# Shaping an antibody Fv against Psb28

A lone tryptophan sits on a helix of the target, the photosystem II reaction center protein Psb28 from Cyanidioschyzon merolae. Nearby lie methionines, arginine-bearing strands and the C-terminal tail.

Target sequence: MASIQFIQGVDEDIIPTVRLTRSRDGQTGTAVFRFVQPKLLQQQGEITGMYMIDEEGEIVTREVQAKFVNGQPQIIEALYVMKNAQAWERFMRFMNRYAEAKGLSFQRS

Starting Fv: VH: QVQLVQSGAEVKKPGSSVKVSCKASGGDFDVYIFSWVRQAPGQGLEYLGWIFPFWDKAKYNEKFKGRVTITADKSTSTAYMELSSLRSEDTAVYYCARDDEILFGFLDLAYWGQGTMVTVSS VL: DVVMTQSPLSLPVTLGQPASISCRSSQSLLYNNRNNYLYWFQQRPGQSPRRLIYKASNRDSGVPDRFSGSGSGTDFTLKISRVEAEDVGVYYCMQSVQGPVTFGQGTKLEIK

Numbering runs sequentially along each chain rather than following an antibody scheme. Every structure here is modelled, and every effect on binding is computed from those models rather than measured.

## 1. Heavy-chain V31E/E101S, light-chain G99Y

Heavy-chain V31E/E101S adds an acid to CDR-H1 and removes one from CDR-H3, while light-chain G99Y puts a ring into CDR-L3. The starting Fv has no reliable placement on the target, so the old residues have no assignable partners.

The combination is predicted to be harmful, and the start remains the current lead. The mutant cannot be placed reliably either, so contacts offer no explanation.

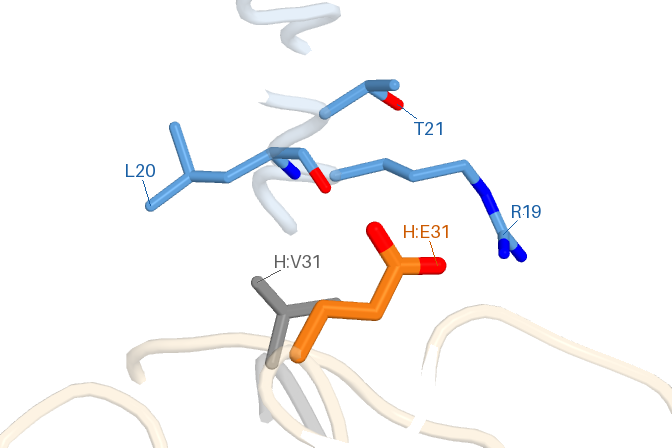
Heavy-chain V31E near target R19, L20 and T21, with the old binder laid onto the new pose, the old side chain gray, the new one orange and target residues blue. The close-ups each come from a single predicted structure, whose polar contacts are dashed; a bond that most other predictions lack is treated as absent in the text.

## 2. Heavy-chain L103E, light-chain Y31H/R34G

Heavy-chain L103E makes CDR-H3 more acidic, and light-chain Y31H/R34G shrinks a ring and removes a positive charge in CDR-L1. The old contacts are again unknown.

These changes are predicted to be helpful, and the mutant becomes the current lead. It has a defined pose: heavy-chain E103 rests against target T17, light-chain H31 meets target I15, and light-chain G34 grazes target V36. A less positive binder may suit the arginine-bearing strands, but no single change can take the credit.

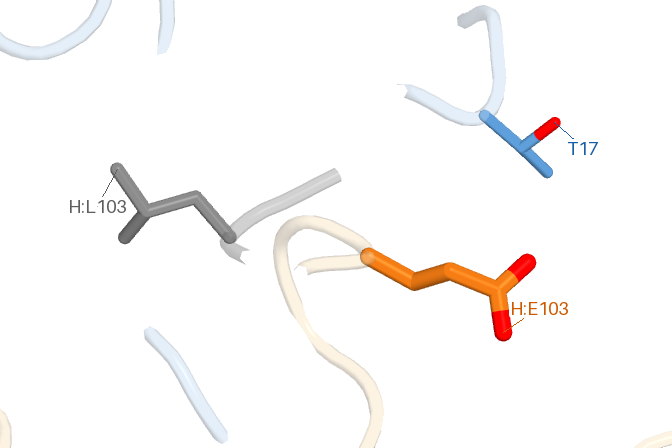
Heavy-chain L103E beside target T17, with the old binder laid onto the new pose.

## 3. Heavy-chain I102V

Heavy-chain I102 in CDR-H3 lies against the target strand residue L20, and I102V trims it by a methyl group.

The change is predicted to be harmless, but brings no advantage and is not kept. Valine still reaches target L20, which probably preserves the hydrophobic contact. Elsewhere, heavy-chain K57 and K59 come against target F106.

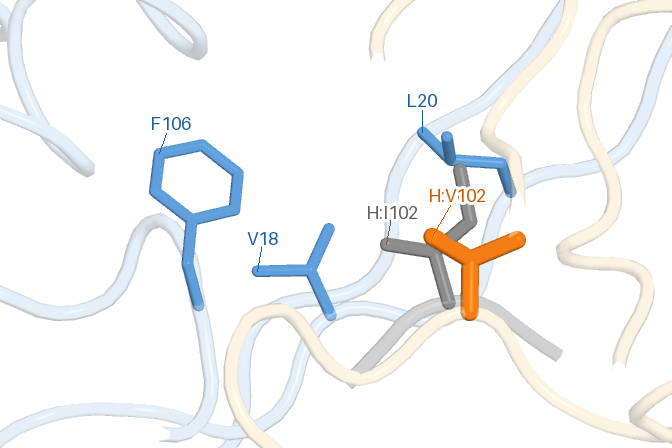
Heavy-chain I102V with target V18, L20 and F106.

## 4. Light-chain Q98N

Light-chain Q98N shortens a CDR-L3 amide that only brushes target R108.

Predicted binding is essentially unchanged, so the current lead stays. In a shifted pose, N98 hydrogen-bonds to target S109, while heavy-chain Y47 and W50 engage target Q107. Polar contacts on the tail may gain little because they replace bonds to water.

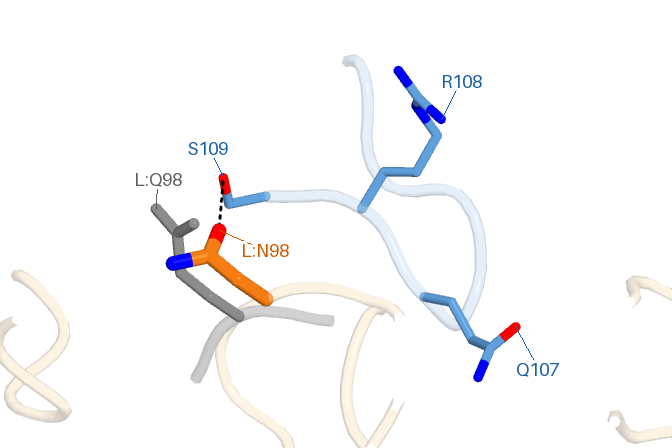
Light-chain Q98N with target Q107, R108 and S109.

## 5. Heavy-chain W55K

Heavy-chain W55 in CDR-H2 covers M92, M95 and N96 on the target helix. W55K exchanges its indole for a flexible, charged side chain.

This is predicted to be very harmful, and tryptophan stays. The mutant no longer settles into a dependable pose. The methionine patch probably needs a broad nonpolar face, whereas lysine offers little surface and a charge that is costly to bury.

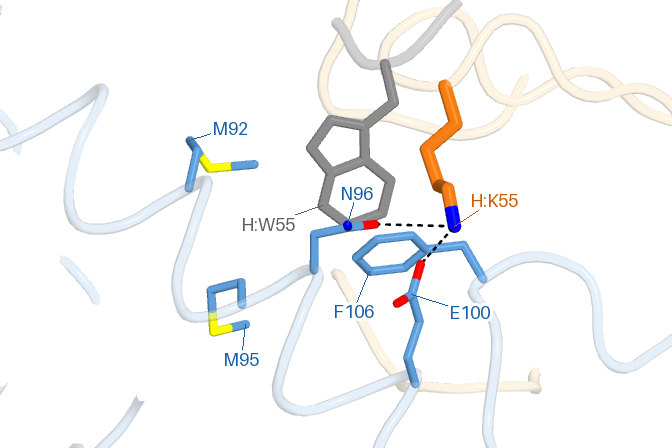
Heavy-chain W55K with target M92, M95, N96, E100 and F106.

## 6. Heavy-chain F54Y, light-chain H31Y

Heavy-chain F54Y adds a hydroxyl to a CDR-H2 ring touching target M92. Light-chain H31Y restores the starting tyrosine where histidine meets target I15.

The pair is predicted to be helpful, and both changes enter the current lead. Heavy-chain Y54 keeps target M92, leans on the target tryptophan, W88, and hydrogen-bonds to it. Light-chain Y31 lies against target R108, and CDR-H3 gains backbone hydrogen bonds with target F106 and R108. The benefit could come from the helix, the tail or both.

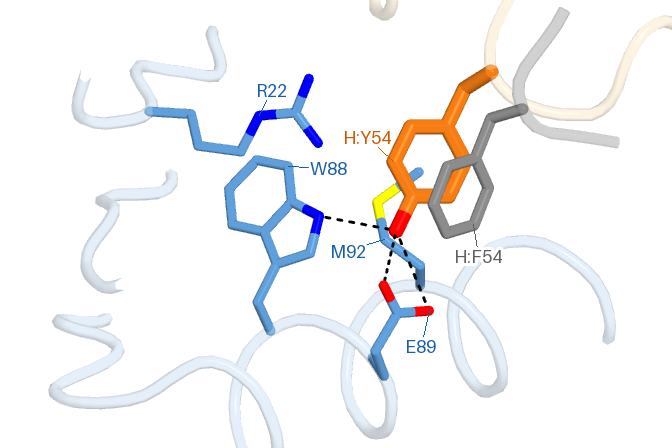
Heavy-chain F54Y with target R22, W88, E89 and M92.

## 7. Heavy-chain I102W/G105K, light-chain N33W

Heavy-chain I102W/G105K and light-chain N33W all add bulk. Beforehand, I102 touches target L20 and F106, G105 shares a backbone hydrogen bond with target R108, and N33 has no consistent partner.

The set is predicted to be harmless overall and is not carried forward. Heavy-chain W102 reaches target L20, M92 and M95, heavy-chain K105 meets target L104 and F106, and light-chain W33 finds target I14 and Q37. However, the pose moves, and heavy-chain I33, F52 and W55 lose target F106. Gains and losses plausibly cancel.

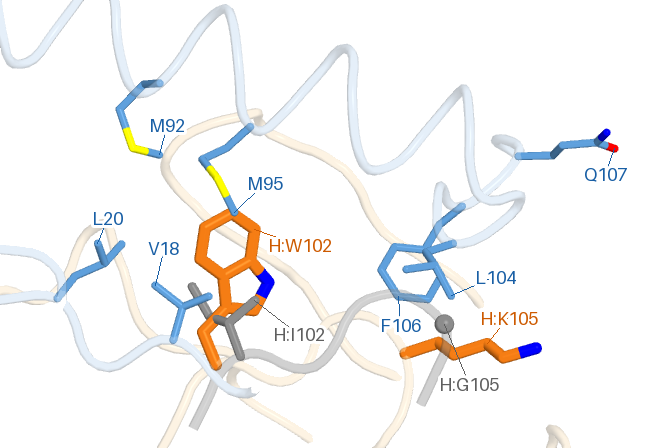
Heavy-chain I102W/G105K with target V18, L20, M92, M95, L104, F106 and Q107.

## 8. Heavy-chain Y54M

Heavy-chain Y54M puts a flexible thioether in place of the ring that contacts target W88 and M92 and hydrogen-bonds to W88.

Methionine is predicted to be harmful here, and the current lead stands. It retains target M92 but loses W88, and a shift in pose takes heavy-chain I33 and F52 off target F106. Hydrophobicity alone seems insufficient at this position.

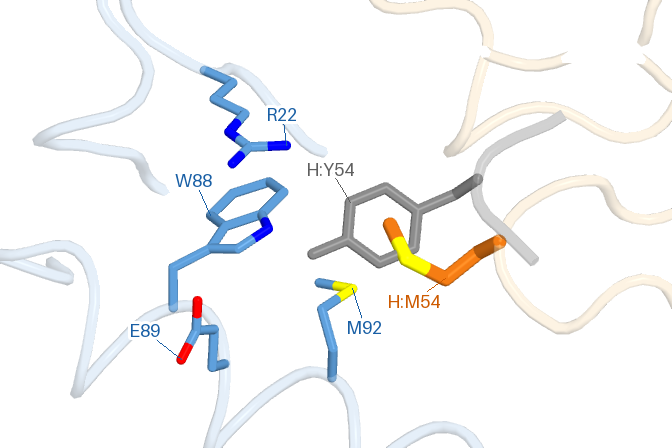
Heavy-chain Y54M with target R22, W88, E89 and M92.

## 9. Heavy-chain Y54V

Heavy-chain Y54V replaces the same tyrosine, which spans target W88 and M92, with a short, branched side chain.

The mutant is set aside because the change is predicted to be harmful. Valine scarcely reaches target M92 and misses W88, and new backbone bonds elsewhere do not compensate. Together with methionine, it suggests that engaging target W88 matters, though ring and hydroxyl are not tested separately.

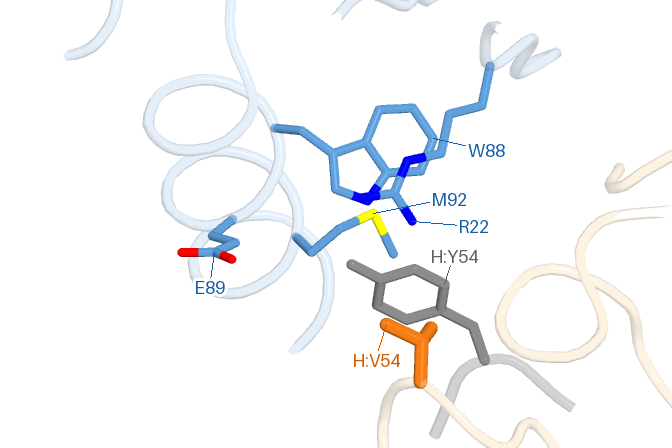
Heavy-chain Y54V with target R22, W88, E89 and M92.

## 10. Light-chain V101I

Light-chain V101I enlarges a CDR-L3 residue that just skims target Q107.

The extra methyl group is predicted to be harmless, and the current lead is unchanged. Isoleucine has no lasting target contact, consistent with a peripheral role. As the pose adjusts, heavy-chain Y47 and W50 gain target S109, while CDR-H3 gives up contacts with target R19, F106 and R108.

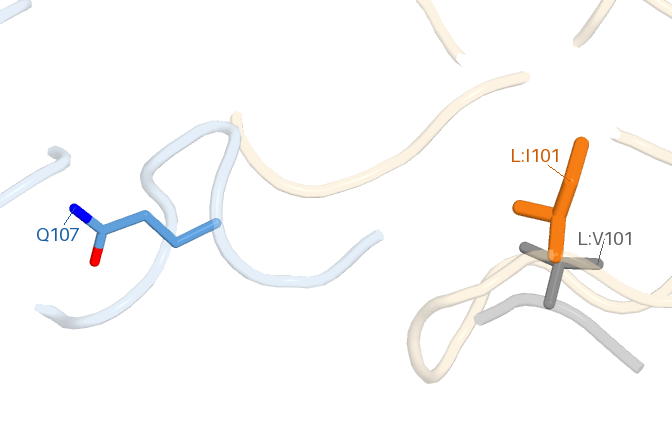
Light-chain V101I beside target Q107.

## 11. Heavy-chain W50N/Y54K/E101Y

Heavy-chain W50N/Y54K/E101Y alters CDR-H2 and CDR-H3. W50 lies against target F106 and Q107 and hydrogen-bonds to the latter, Y54 engages target W88 and M92, and E101 forms a salt bridge with target R19.

Together the changes are predicted to be harmful, and none is kept. N50 hardly reaches the tail, and Y101 trades the salt bridge for a hydrogen bond. K54 pairs with target E89, but loses target W88 and sits near the like charge of target R22, whose salt bridge with heavy-chain D28 disappears. Lost aromatic packing and charge repulsion are likely contributors, although their shares cannot be separated.

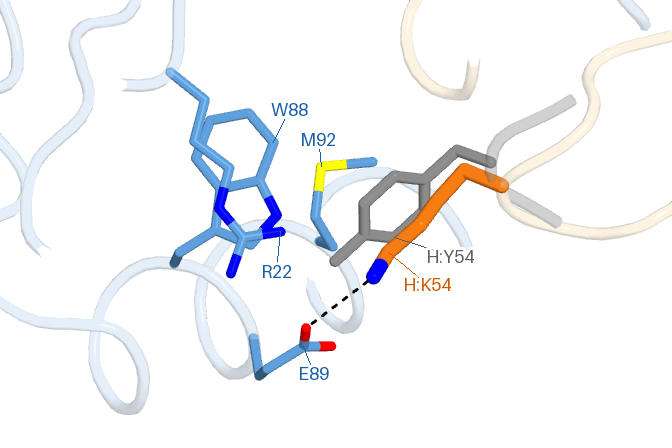
Heavy-chain Y54K with target R22, W88, E89 and M92.

## 12. Light-chain G34E

Light-chain G34 in CDR-L1 has no stable target contact in the current lead. G34E gives it an acidic side chain.

This single change is predicted to be very helpful and joins the current lead. The glutamate forms a salt bridge with R34 on a target strand. Charge complementarity is the likely reason, and it suggests that the starting arginine at this light-chain position is poorly matched to the site.

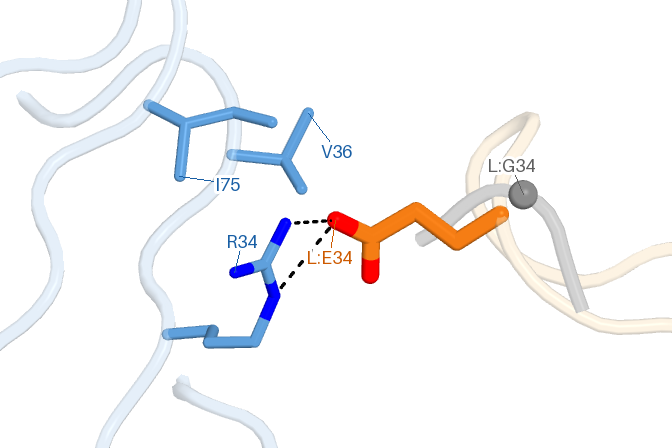
Light-chain G34E with target R34, V36 and I75, with the old binder laid onto the new pose.

## 13. Heavy-chain E101Y/I102L

Heavy-chain E101Y/I102L changes neighbors in CDR-H3. E101 pairs with target R19, while I102 contacts target L20 and F106 and bonds to the L20 backbone.

The pair is predicted to be harmless, with no gain, and is not adopted. Leucine reproduces the isoleucine contacts, and tyrosine lies along target R19. Ring packing may make up for the lost salt bridge.

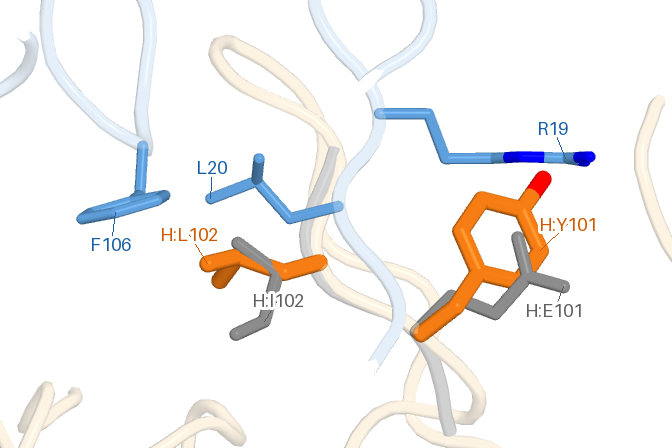
Heavy-chain E101Y/I102L with target R19, L20 and F106.

## 14. Heavy-chain F106D

Heavy-chain F106 in CDR-H3 rests on target R108 and shares a backbone hydrogen bond with the target's own F106. F106D swaps its ring for a small acid.

Aspartate is predicted to be helpful, making this mutant the current lead. The backbone bond survives, while the packing against target R108 goes. Nearby, heavy-chain F104 gains target S105 and loses target L20. A negative charge may suit the surroundings of target R108, but no salt bridge appears, so the contacts do not fully explain the gain.

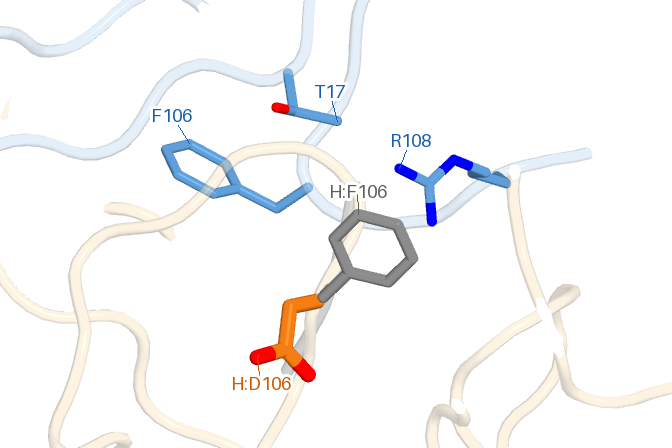
Heavy-chain F106D with target T17, F106 and R108.

## 15. Heavy-chain V31L/W55Q, light-chain Y37Q

Heavy-chain V31L/W55Q enlarges the valine against target R22 and W88 and replaces the indole over target M92, M95 and N96. Light-chain Y37Q removes a CDR-L1 ring that grazes target R108.

The combination is predicted to be very harmful and is dropped. Heavy-chain L31 keeps its partners, and light-chain Q37 only brushes target F106. Heavy-chain Q55 touches target N96 and bonds to the M92 backbone, but no longer covers the methionines. The pose shifts, pulling heavy-chain I33 and W50 off target F106. Losing the indole is a plausible cause, given W55K, though it is not isolated here.

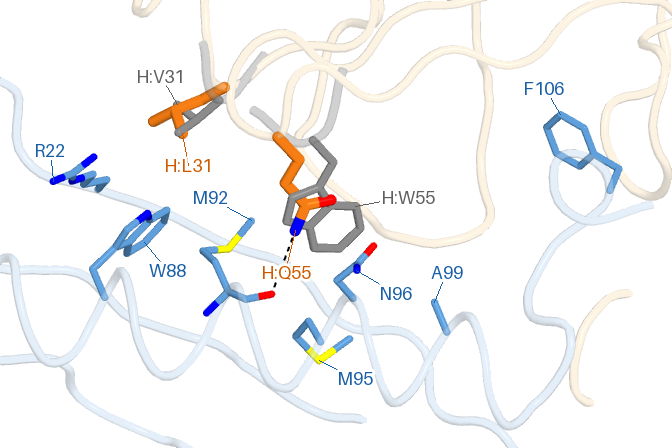
Heavy-chain V31L/W55Q with target R22, W88, M92, M95, N96, A99 and F106.

## What the target favors

Mutant 14 is the best overall, with a confidently modelled interface and far better predicted binding than the start. Its net changes are heavy-chain F54Y/L103E/F106D and light-chain R34E.

Final Fv: VH: QVQLVQSGAEVKKPGSSVKVSCKASGGDFDVYIFSWVRQAPGQGLEYLGWIFPYWDKAKYNEKFKGRVTITADKSTSTAYMELSSLRSEDTAVYYCARDDEIEFGDLDLAYWGQGTMVTVSS VL: DVVMTQSPLSLPVTLGQPASISCRSSQSLLYNNENNYLYWFQQRPGQSPRRLIYKASNRDSGVPDRFSGSGSGTDFTLKISRVEAEDVGVYYCMQSVQGPVTFGQGTKLEIK

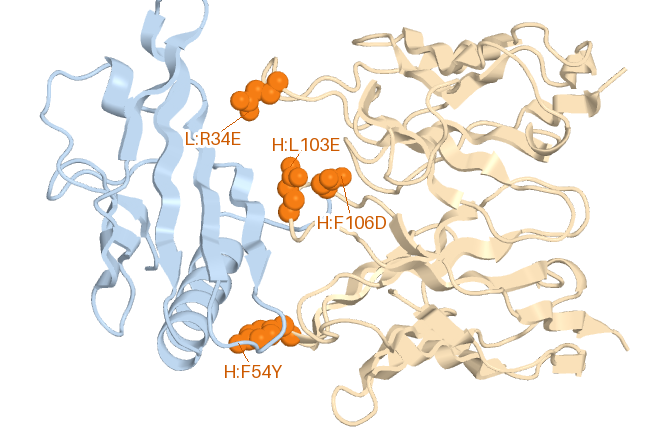
The final complex, with the target pale blue, the binder pale orange and side chains that differ from the start as orange spheres.

The predictions favor aromatics against the target helix: tryptophan at heavy-chain 55 over M92 and M95, and tyrosine at heavy-chain 54 beside W88. In the final model, heavy-chain I33, W50 and F52 gather around target F106, while CDR-H3 makes backbone bonds to target V18, L20 and the tail. Heavy-chain 102 tolerates several hydrophobic side chains.

Around this core, the predictions favor acids, above all glutamate at light-chain 34 opposite target R34, and also aspartate at heavy-chain 106. Heavy-chain D28 and D30 follow the same pattern opposite target R22. The predictions argue against nonaromatic replacements at heavy-chain 54 and 55, and show no gain from mutants that pull the surrounding heavy-chain residues off target F106.